# Mutating a minibinder against a Sphingomonadales chaperone domain protein

The target is a ubiquinol-cytochrome c chaperone domain-containing protein from Sphingomonadales.

Target sequence: MSTPAPSFLQRLFGRRDPKEGLMPLYRAVVAEGRQPHWYRDGAVPDTLDGRFDMIVAILAQVLIRLEQQGGAQESVWLTELFVDDMDGQLRQEGIGDVVVGKHIGRMVSALGGRLAAYRAALAGEADLGEALRRNLYRGTEPAPEALAHVEGALRQRWMRLGSLSRDALLTGDMG

Starting binder sequence: DRDQREFMRRNFGLIKRYFRRYVRRHGIDPGDPEELLRGARDFVREDFGFSRDEQDFYNRLFRENYDHIFD

Backbone model:
Amino acid sequence: MSTPAPSFLQRLFGRRDPKEGLMPLYRAVVAEGRQPHWYRDGAVPDTLDGRFDMIVAILAQVLIRLEQQGGAQESVWLTELFVDDMDGQLRQEGIGDVVVGKHIGRMVSALGGRLAAYRAALAGEADLGEALRRNLYRGTEPAPEALAHVEGALRQRWMRLGSLSRDALLTGDMG
Amino acid sequence: DRDQREFMRRNFGLIKRYFRRYVRRHGIDPGDPEELLRGARDFVREDFGFSRDEQDFYNRLFRENYDHIFD
């Protein structure tokens, strides 16, 4: 069990597991996705699925920004923290190893697809409202005002993330 | 589609971690490349629940990286 030469995060948090240095950023993503306005003003379904989808929408923005700033390794570590969190939640519900693997595989596949969808929409190459209907509302149709709220708030979040240096983002600063 | 494949490639380390658990569970010889690659094919088809396109992609990655499964 050896570690490579320490990265900035490894030096800051020790050499145990470098992805643990991203826990503040991961917690900030979860905290952002849990803000009440998504569910109240945005009409995101206040269900396990809707809460999960909202966190994934925020996570996708952070992953894209990290990738754009040369943080490909950190985006992998952040994704692993997300998967570890989901794995732990499934096991707390008594789900065994084989079934957990299928759930995780489906989540990784879905995250990849949503990352692609949100990247295209945020770049202006696809309609963000349509991406949200598919990935956040899952066939429920939000009122136009609710969809506009989520679109506007997500675009503002996207812009705030874009104003941060990679180092600031890695400490959990979300703008 | 290309963006999804980039994501899958970047996260292959995570997939390898779950495959290593599969190797231990099934008693697969990690020193036998043919046994490893057969196990990987079975793993991506049945145990992890990937679509056919995802299976083809990960099977290619496993073939290209069989000597780095335990890195």
């Amino acid at each position: 069990m050896s570690t490579p030469a320490p990265s900035f995060l490894q030096r800051l948090f020790g050499r145990r597991d470098p992805k643990e240095g991203l826990m503040p950023l991961y917690r900030a993503v979860v905290a952002e996705g849990r803000q009440p306005h998504w569910y109240r003003d945005g009409a995101v379904p206040d269900t396990l699925d809707g809460r999960f989808d909202m966190i994934v929408a925020i996570l996708a923005q952070v992953l894209i920004r990290l990738e754009q700033q040369g943080g490909a390794q950190e985006s992998v570590w952040l994704t692993e923290l997300f998967v570890d969190d989901m794995d732990g939640q499934l096991r707390q519900e008594g789900i065994g190893d084989v079934v957990v693997g299928k759930h995780i595989g489906r989540m990784v596949s879905a995250l990849g697809g949503r990352l692609a969808a949100y990247r295209a929409a945020l770049a202006g190459e696809a309609d963000l409202g349509e991406a949200l209907r598919r990935n956040l509302y899952r066939g429920t149709e939000p009122a136009p005002e609710a969809l506009a709220h989520v679109e506007g708030a997500l675009r503002q979040r996207w812009m705030r993330l874009g104003s941060l240096s990679r180092d600031a983002l890695l400490t959990g600063d979300m703008g | 589609d290309r963006d999804q494949r980039e994501f899958m490639r970047r996260n292959f380390g995570l997939i390898k971690r779950y495959f290593r658990r599969y190797v231990r569970r099934h008693g697969i010889d990690p020193g036998d490349p043919e046994e490893l690659l057969r196990g990987a094919r079975d793993f991506v088809r049945e145990d992890f629940g990937f679509s056919r396109d995802e299976q083809d992609f990960y099977n290619r990655l496993f073939r290209e990286n069989y000597d780095h499964i335990f890195d």

All structures and binding outcomes here are computed rather than measured.

## Glu46→Asp

Does Glu46→Asp in the binder enhance predicted binding? Yes, it does. Glu46, in the binder's second helix, only grazes target Lys102, whereas aspartate makes a backbone hydrogen bond with it. Binder Arg25 also gains contact with target Asp97. The shorter side chain may allow a closer fit, and this mutant becomes the parent sequence.

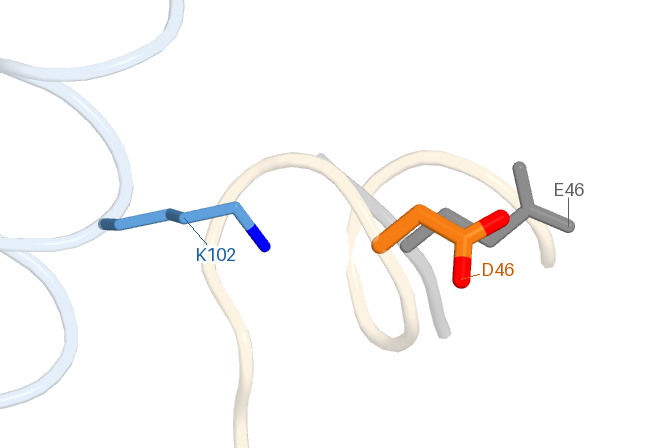
Glu46→Asp beside target Lys102, with the old side chain gray, the new one orange and target residues blue. In every panel, a dashed line is a polar contact in that particular model; the text goes by what most predictions agree on, which may be fewer bonds.

## Asn11→His, Arg21→Glu, Asp47→Pro and Phe48→Tyr

Would you expect these mutations to make the binder stick better? No, predicted binding is far worse. His11 rests against target Val76 and Thr79, and Glu21 pairs with target Arg91. However, the backbone hydrogen bonds to target Lys102 disappear, and Tyr48 loses phenylalanine's packing against target Gly101, Ile104 and Gly105. Proline may distort the second helix, though no mutation can be blamed individually.

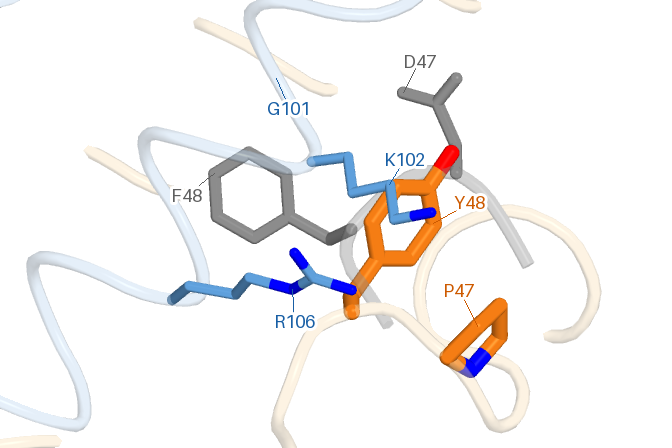
Phe48→Tyr and Asp47→Pro near target Gly101, Lys102 and Arg106, with the old binder laid onto the new pose.

## Asp47→Trp

Is the Asp47→Trp mutant a stronger binder than the parent sequence? No, it is predicted to be equivalent. Tryptophan keeps the backbone hydrogen bond to target Lys102 and adds contact with target Gly101, apparently to little effect. Asp47 stays.

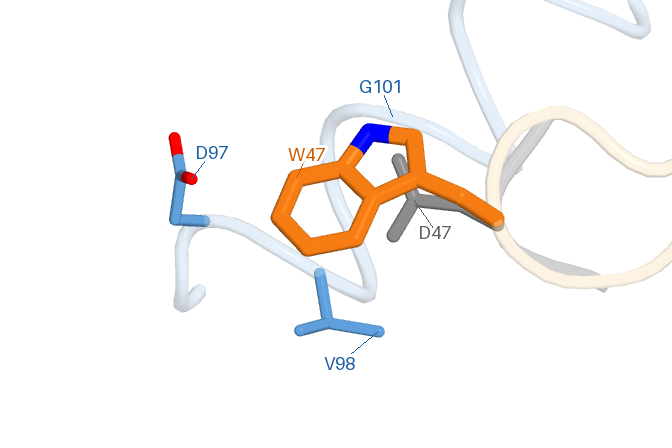
Asp47→Trp near target Asp97, Val98 and Gly101.

## Phe48→Gln

Tighter or looser binding after Phe48→Gln? Looser, by prediction. Phenylalanine covers target Gly101, Ile104 and Gly105, while glutamine finds no lasting contact. Hydrogen bonds to target Lys102 and Asp87 also go, despite new contacts elsewhere. A polar amide probably suits this nonpolar patch poorly.

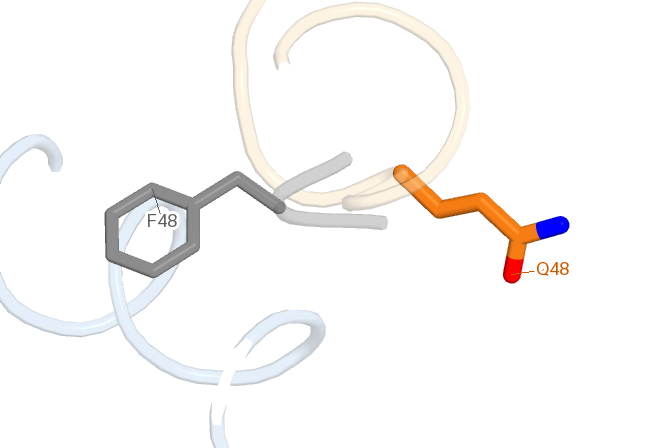
Phe48→Gln, with the old binder laid onto the new pose.

## Asp47→Lys

Is binding enhanced by Asp47→Lys? No, predicted binding is greatly diminished. The backbone hydrogen bond to target Lys102 survives. Farther away, binder Asp3 stops packing against target Arg119, and binder Gln4 gains a hydrogen bond to target Ser109. These changes hardly explain the drop, although repulsion from Lys102 might contribute.

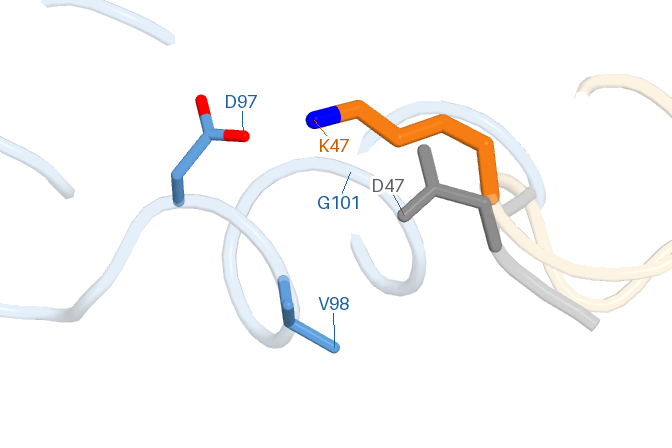
Asp47→Lys near target Asp97, Val98 and Gly101.

## Phe48→Met

In your view, does Phe48→Met make the binder stick better? Yes, predicted binding improves greatly. Methionine covers target Gly101, Ile104 and Gly105 just as phenylalanine does, and binder Leu14 gains contact with target Glu80. Glycines leave a helix surface shallow, and a flexible nonpolar chain may follow it better than a rigid ring. Met48 joins the parent sequence.

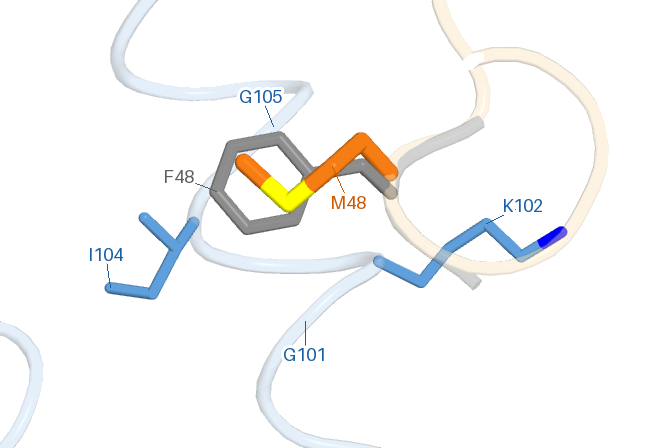
Phe48→Met beside target Gly101, Lys102, Ile104 and Gly105.

## Tyr66→Val

Is the Tyr66→Val mutant stronger than the parent sequence? No, computed binding is equivalent. Neither side chain at this binder loop position holds a contact with the target, and Tyr66 stays.

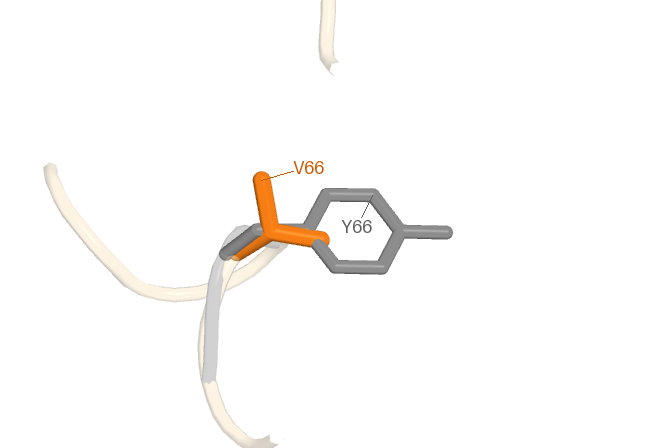
Tyr66→Val in close-up.

## Gln4→Arg

Tighter or looser after Gln4→Arg? Neither, really, in the prediction. Both side chains lie against target Gly113 from the binder's first helix, and the added charge finds no partner. Gln4 stays.

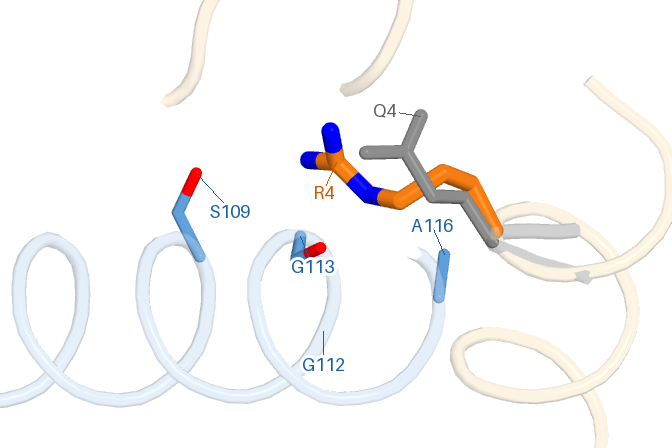
Gln4→Arg near target Ser109, Gly112, Gly113 and Ala116.

## Glu54→Asn

Does Glu54→Asn enhance binding? No, predicted binding is essentially unaltered. Glu54, in the binder's third helix, hydrogen-bonds to target Ser109, which the shorter asparagine only brushes. That bond seems dispensable, but the mutation is not kept.

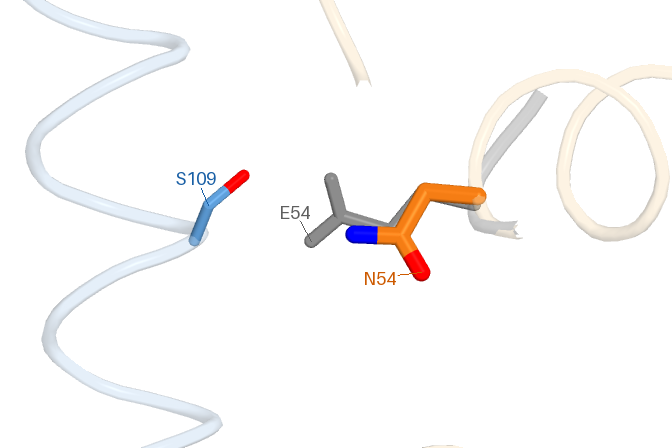
Glu54→Asn beside target Ser109.

## Gln4→Met, Phe7→Trp, Arg10→Lys and Ile15→Trp

Do you think this combination sticks better? No, it makes predicted binding worse. Trp7 keeps phenylalanine's contacts and adds target Thr79, Lys10 preserves the salt bridge to target Glu67, and Trp15 reaches target Ile104, Gly105 and Val108. Yet binder Asp3 loses its packing against target Ala116 and Arg119. The added bulk may unsettle the first helix despite the new contacts.

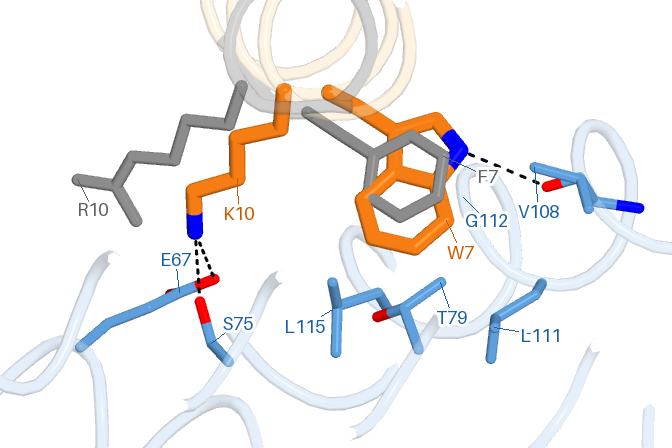
Phe7→Trp and Arg10→Lys among target residues including Glu67, Thr79, Val108 and Leu115.

## Phe7→Leu

Is the Phe7→Leu mutant a stronger binder than the parent sequence? No, it is predicted to be far weaker. Phenylalanine spans target Val108, Leu111, Gly112 and Leu115, while leucine keeps only Gly112 and Leu115. Although also hydrophobic, leucine appears too small to fill this site.

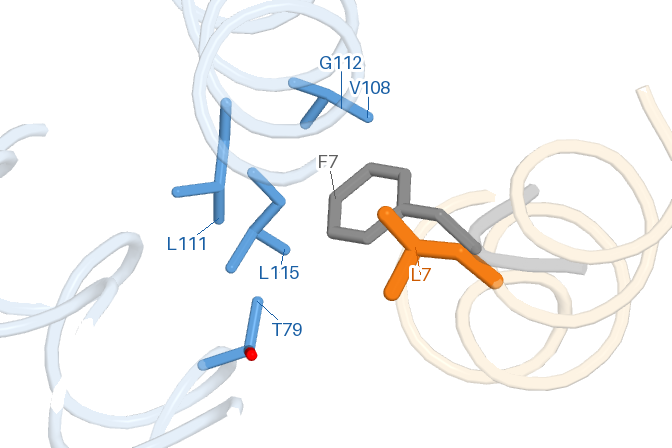
Phe7→Leu among target Thr79, Val108, Leu111, Gly112 and Leu115.

## Glu6→Ile, Asn11→Ile, Asp47→Glu and Glu54→Phe

Tighter or looser with these mutations? Neither, really, as modelled. Ile11 gains contact with target Val108, Glu47 trades the bond to target Lys102 for packing against Gly101, and Phe54 loses target Ser109. Binder position 6 stays off the interface. Gains and losses may cancel, and the parent sequence stands.

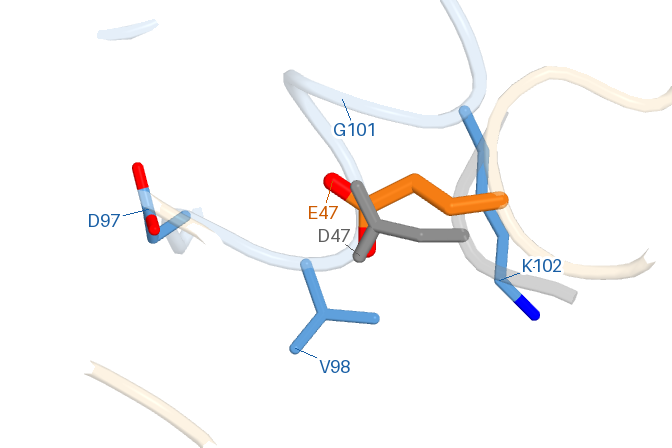
Asp47→Glu near target Asp97, Val98, Gly101 and Lys102.

## Arg10→Met, Leu14→Met, Met48→Gln and Glu54→Trp

Is binding enhanced in this mutant? No, predicted binding is sharply diminished. The binder shifts on the target, Met10 cannot keep the salt bridge to target Glu67, and Gln48 leaves the patch around target Ile104 for Arg106. This echoes the earlier glutamine at binder position 48, though the other mutations may share the blame.

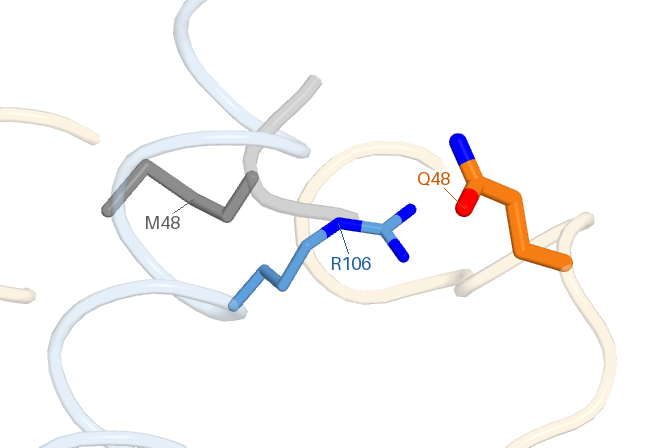
Met48→Gln near target Arg106, with the old binder laid onto the new pose.

## Asp1→Ser, Arg5→Glu, Arg21→His and Ser51→Pro

Would you say these mutations help the binder stick? Yes, they improve predicted binding. His21 gives up arginine's salt bridge with target Asp87, but also removes a positive charge near target Arg91. Ser1 and Glu5 make no lasting target contact, while Pro51 grazes target Ser109 and binder Glu54 now packs against it. Less repulsion or a stiffer loop could help, but neither is tested alone. All four enter the parent sequence.

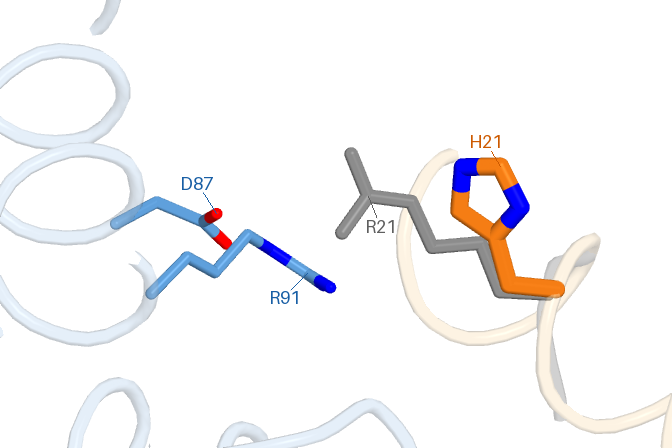
Arg21→His near target Asp87 and Arg91.

## Leu14→Met

Is the Leu14→Met mutant stronger than the parent sequence? No, predicted binding is equivalent. Both side chains sit against target Glu80 and Val83, suggesting that either nonpolar shape serves. Leu14 stays.

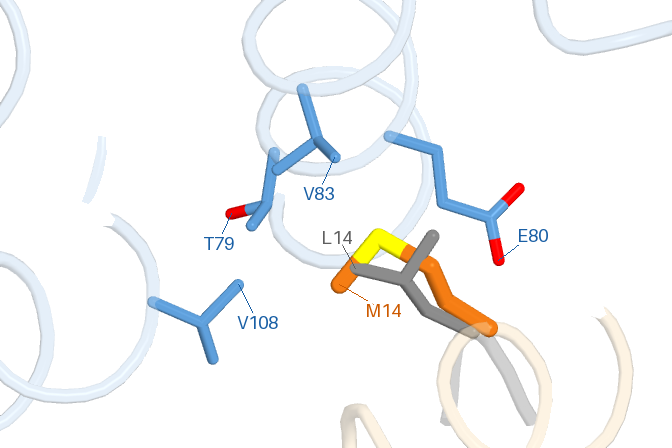
Leu14→Met near target Thr79, Glu80, Val83 and Val108.

## Phe7→Ile, Arg10→Tyr, Leu14→Glu and Tyr58→Leu

Tighter or looser after this combination? Far looser, by prediction. The mutant cannot be placed reliably on the target, so its contacts are unknown. Plausible causes include losing the binder's Phe7 ring, removing the charge that pairs with target Glu67, and putting an acid beside target Glu80.

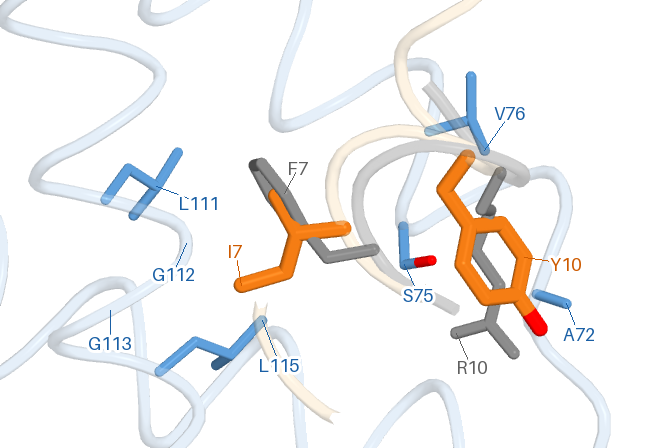
Phe7→Ile and Arg10→Tyr laid onto the earlier pose, near target residues including Val76, Leu111, Gly112 and Leu115.

## Gln4→Met, Asp46→Ile, Phe50→Met and Tyr58→Ala

Do these mutations enhance binding? No, predicted binding falls steeply. Met4 settles against target Gly112, but Ile46 loses the backbone hydrogen bond to target Lys102, Met50 leaves target Gly105, and Ala58 loses a faint contact with target Val108. Binder Met48 also slips off target Gly101. Together they seem to loosen the fit along this target helix.

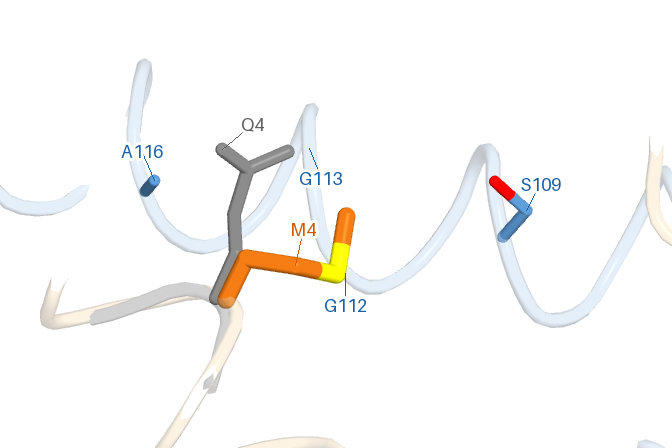
Gln4→Met near target Ser109, Gly112, Gly113 and Ala116.

## What the predictions favor

The best design carries Asp1→Ser, Arg5→Glu, Arg21→His, Glu46→Asp, Phe48→Met and Ser51→Pro. It is predicted to bind far better than the start, with a confidently modelled interface.

Final sequence: SRDQEEFMRRNFGLIKRYFRHYVRRHGIDPGDPEELLRGARDFVRDDMGFPRDEQDFYNRLFRENYDHIFD

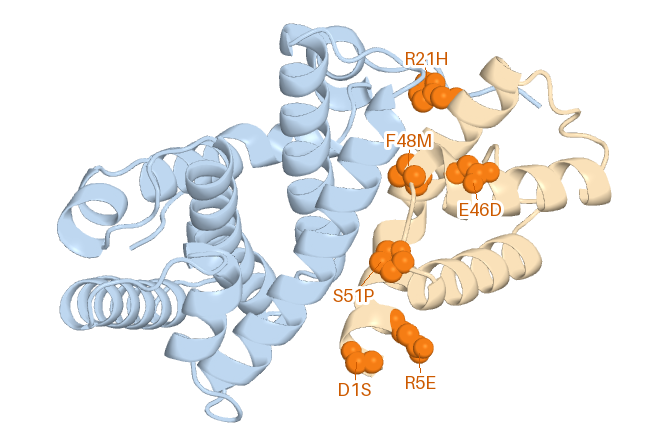
The final complex, with the target pale blue, the binder pale orange and side chains that differ from the start as orange spheres.

The predictions favor nonpolar anchors on the target's glycine-rich helix: binder Phe7 against target Val108, Leu111, Gly112 and Leu115, and flexible binder Met48 against target Gly101, Ile104 and Gly105. Nearby, they prefer aspartate to glutamate at binder position 46, beside target Lys102.

The favored design also keeps binder Leu14 and Tyr18 on target Val83, and binder Phe50 on target Gly105. Binder Asp3, Arg10 and Arg17 form salt bridges with target Arg119, Glu67 and Asp84 respectively, though none of these bridges is tested alone. Binder positions 4, 54 and 66 tolerate the single mutations tried.

In the binder, the predictions argue against shrinking Phe7 to leucine, placing polar glutamine at position 48, or putting lysine at position 47.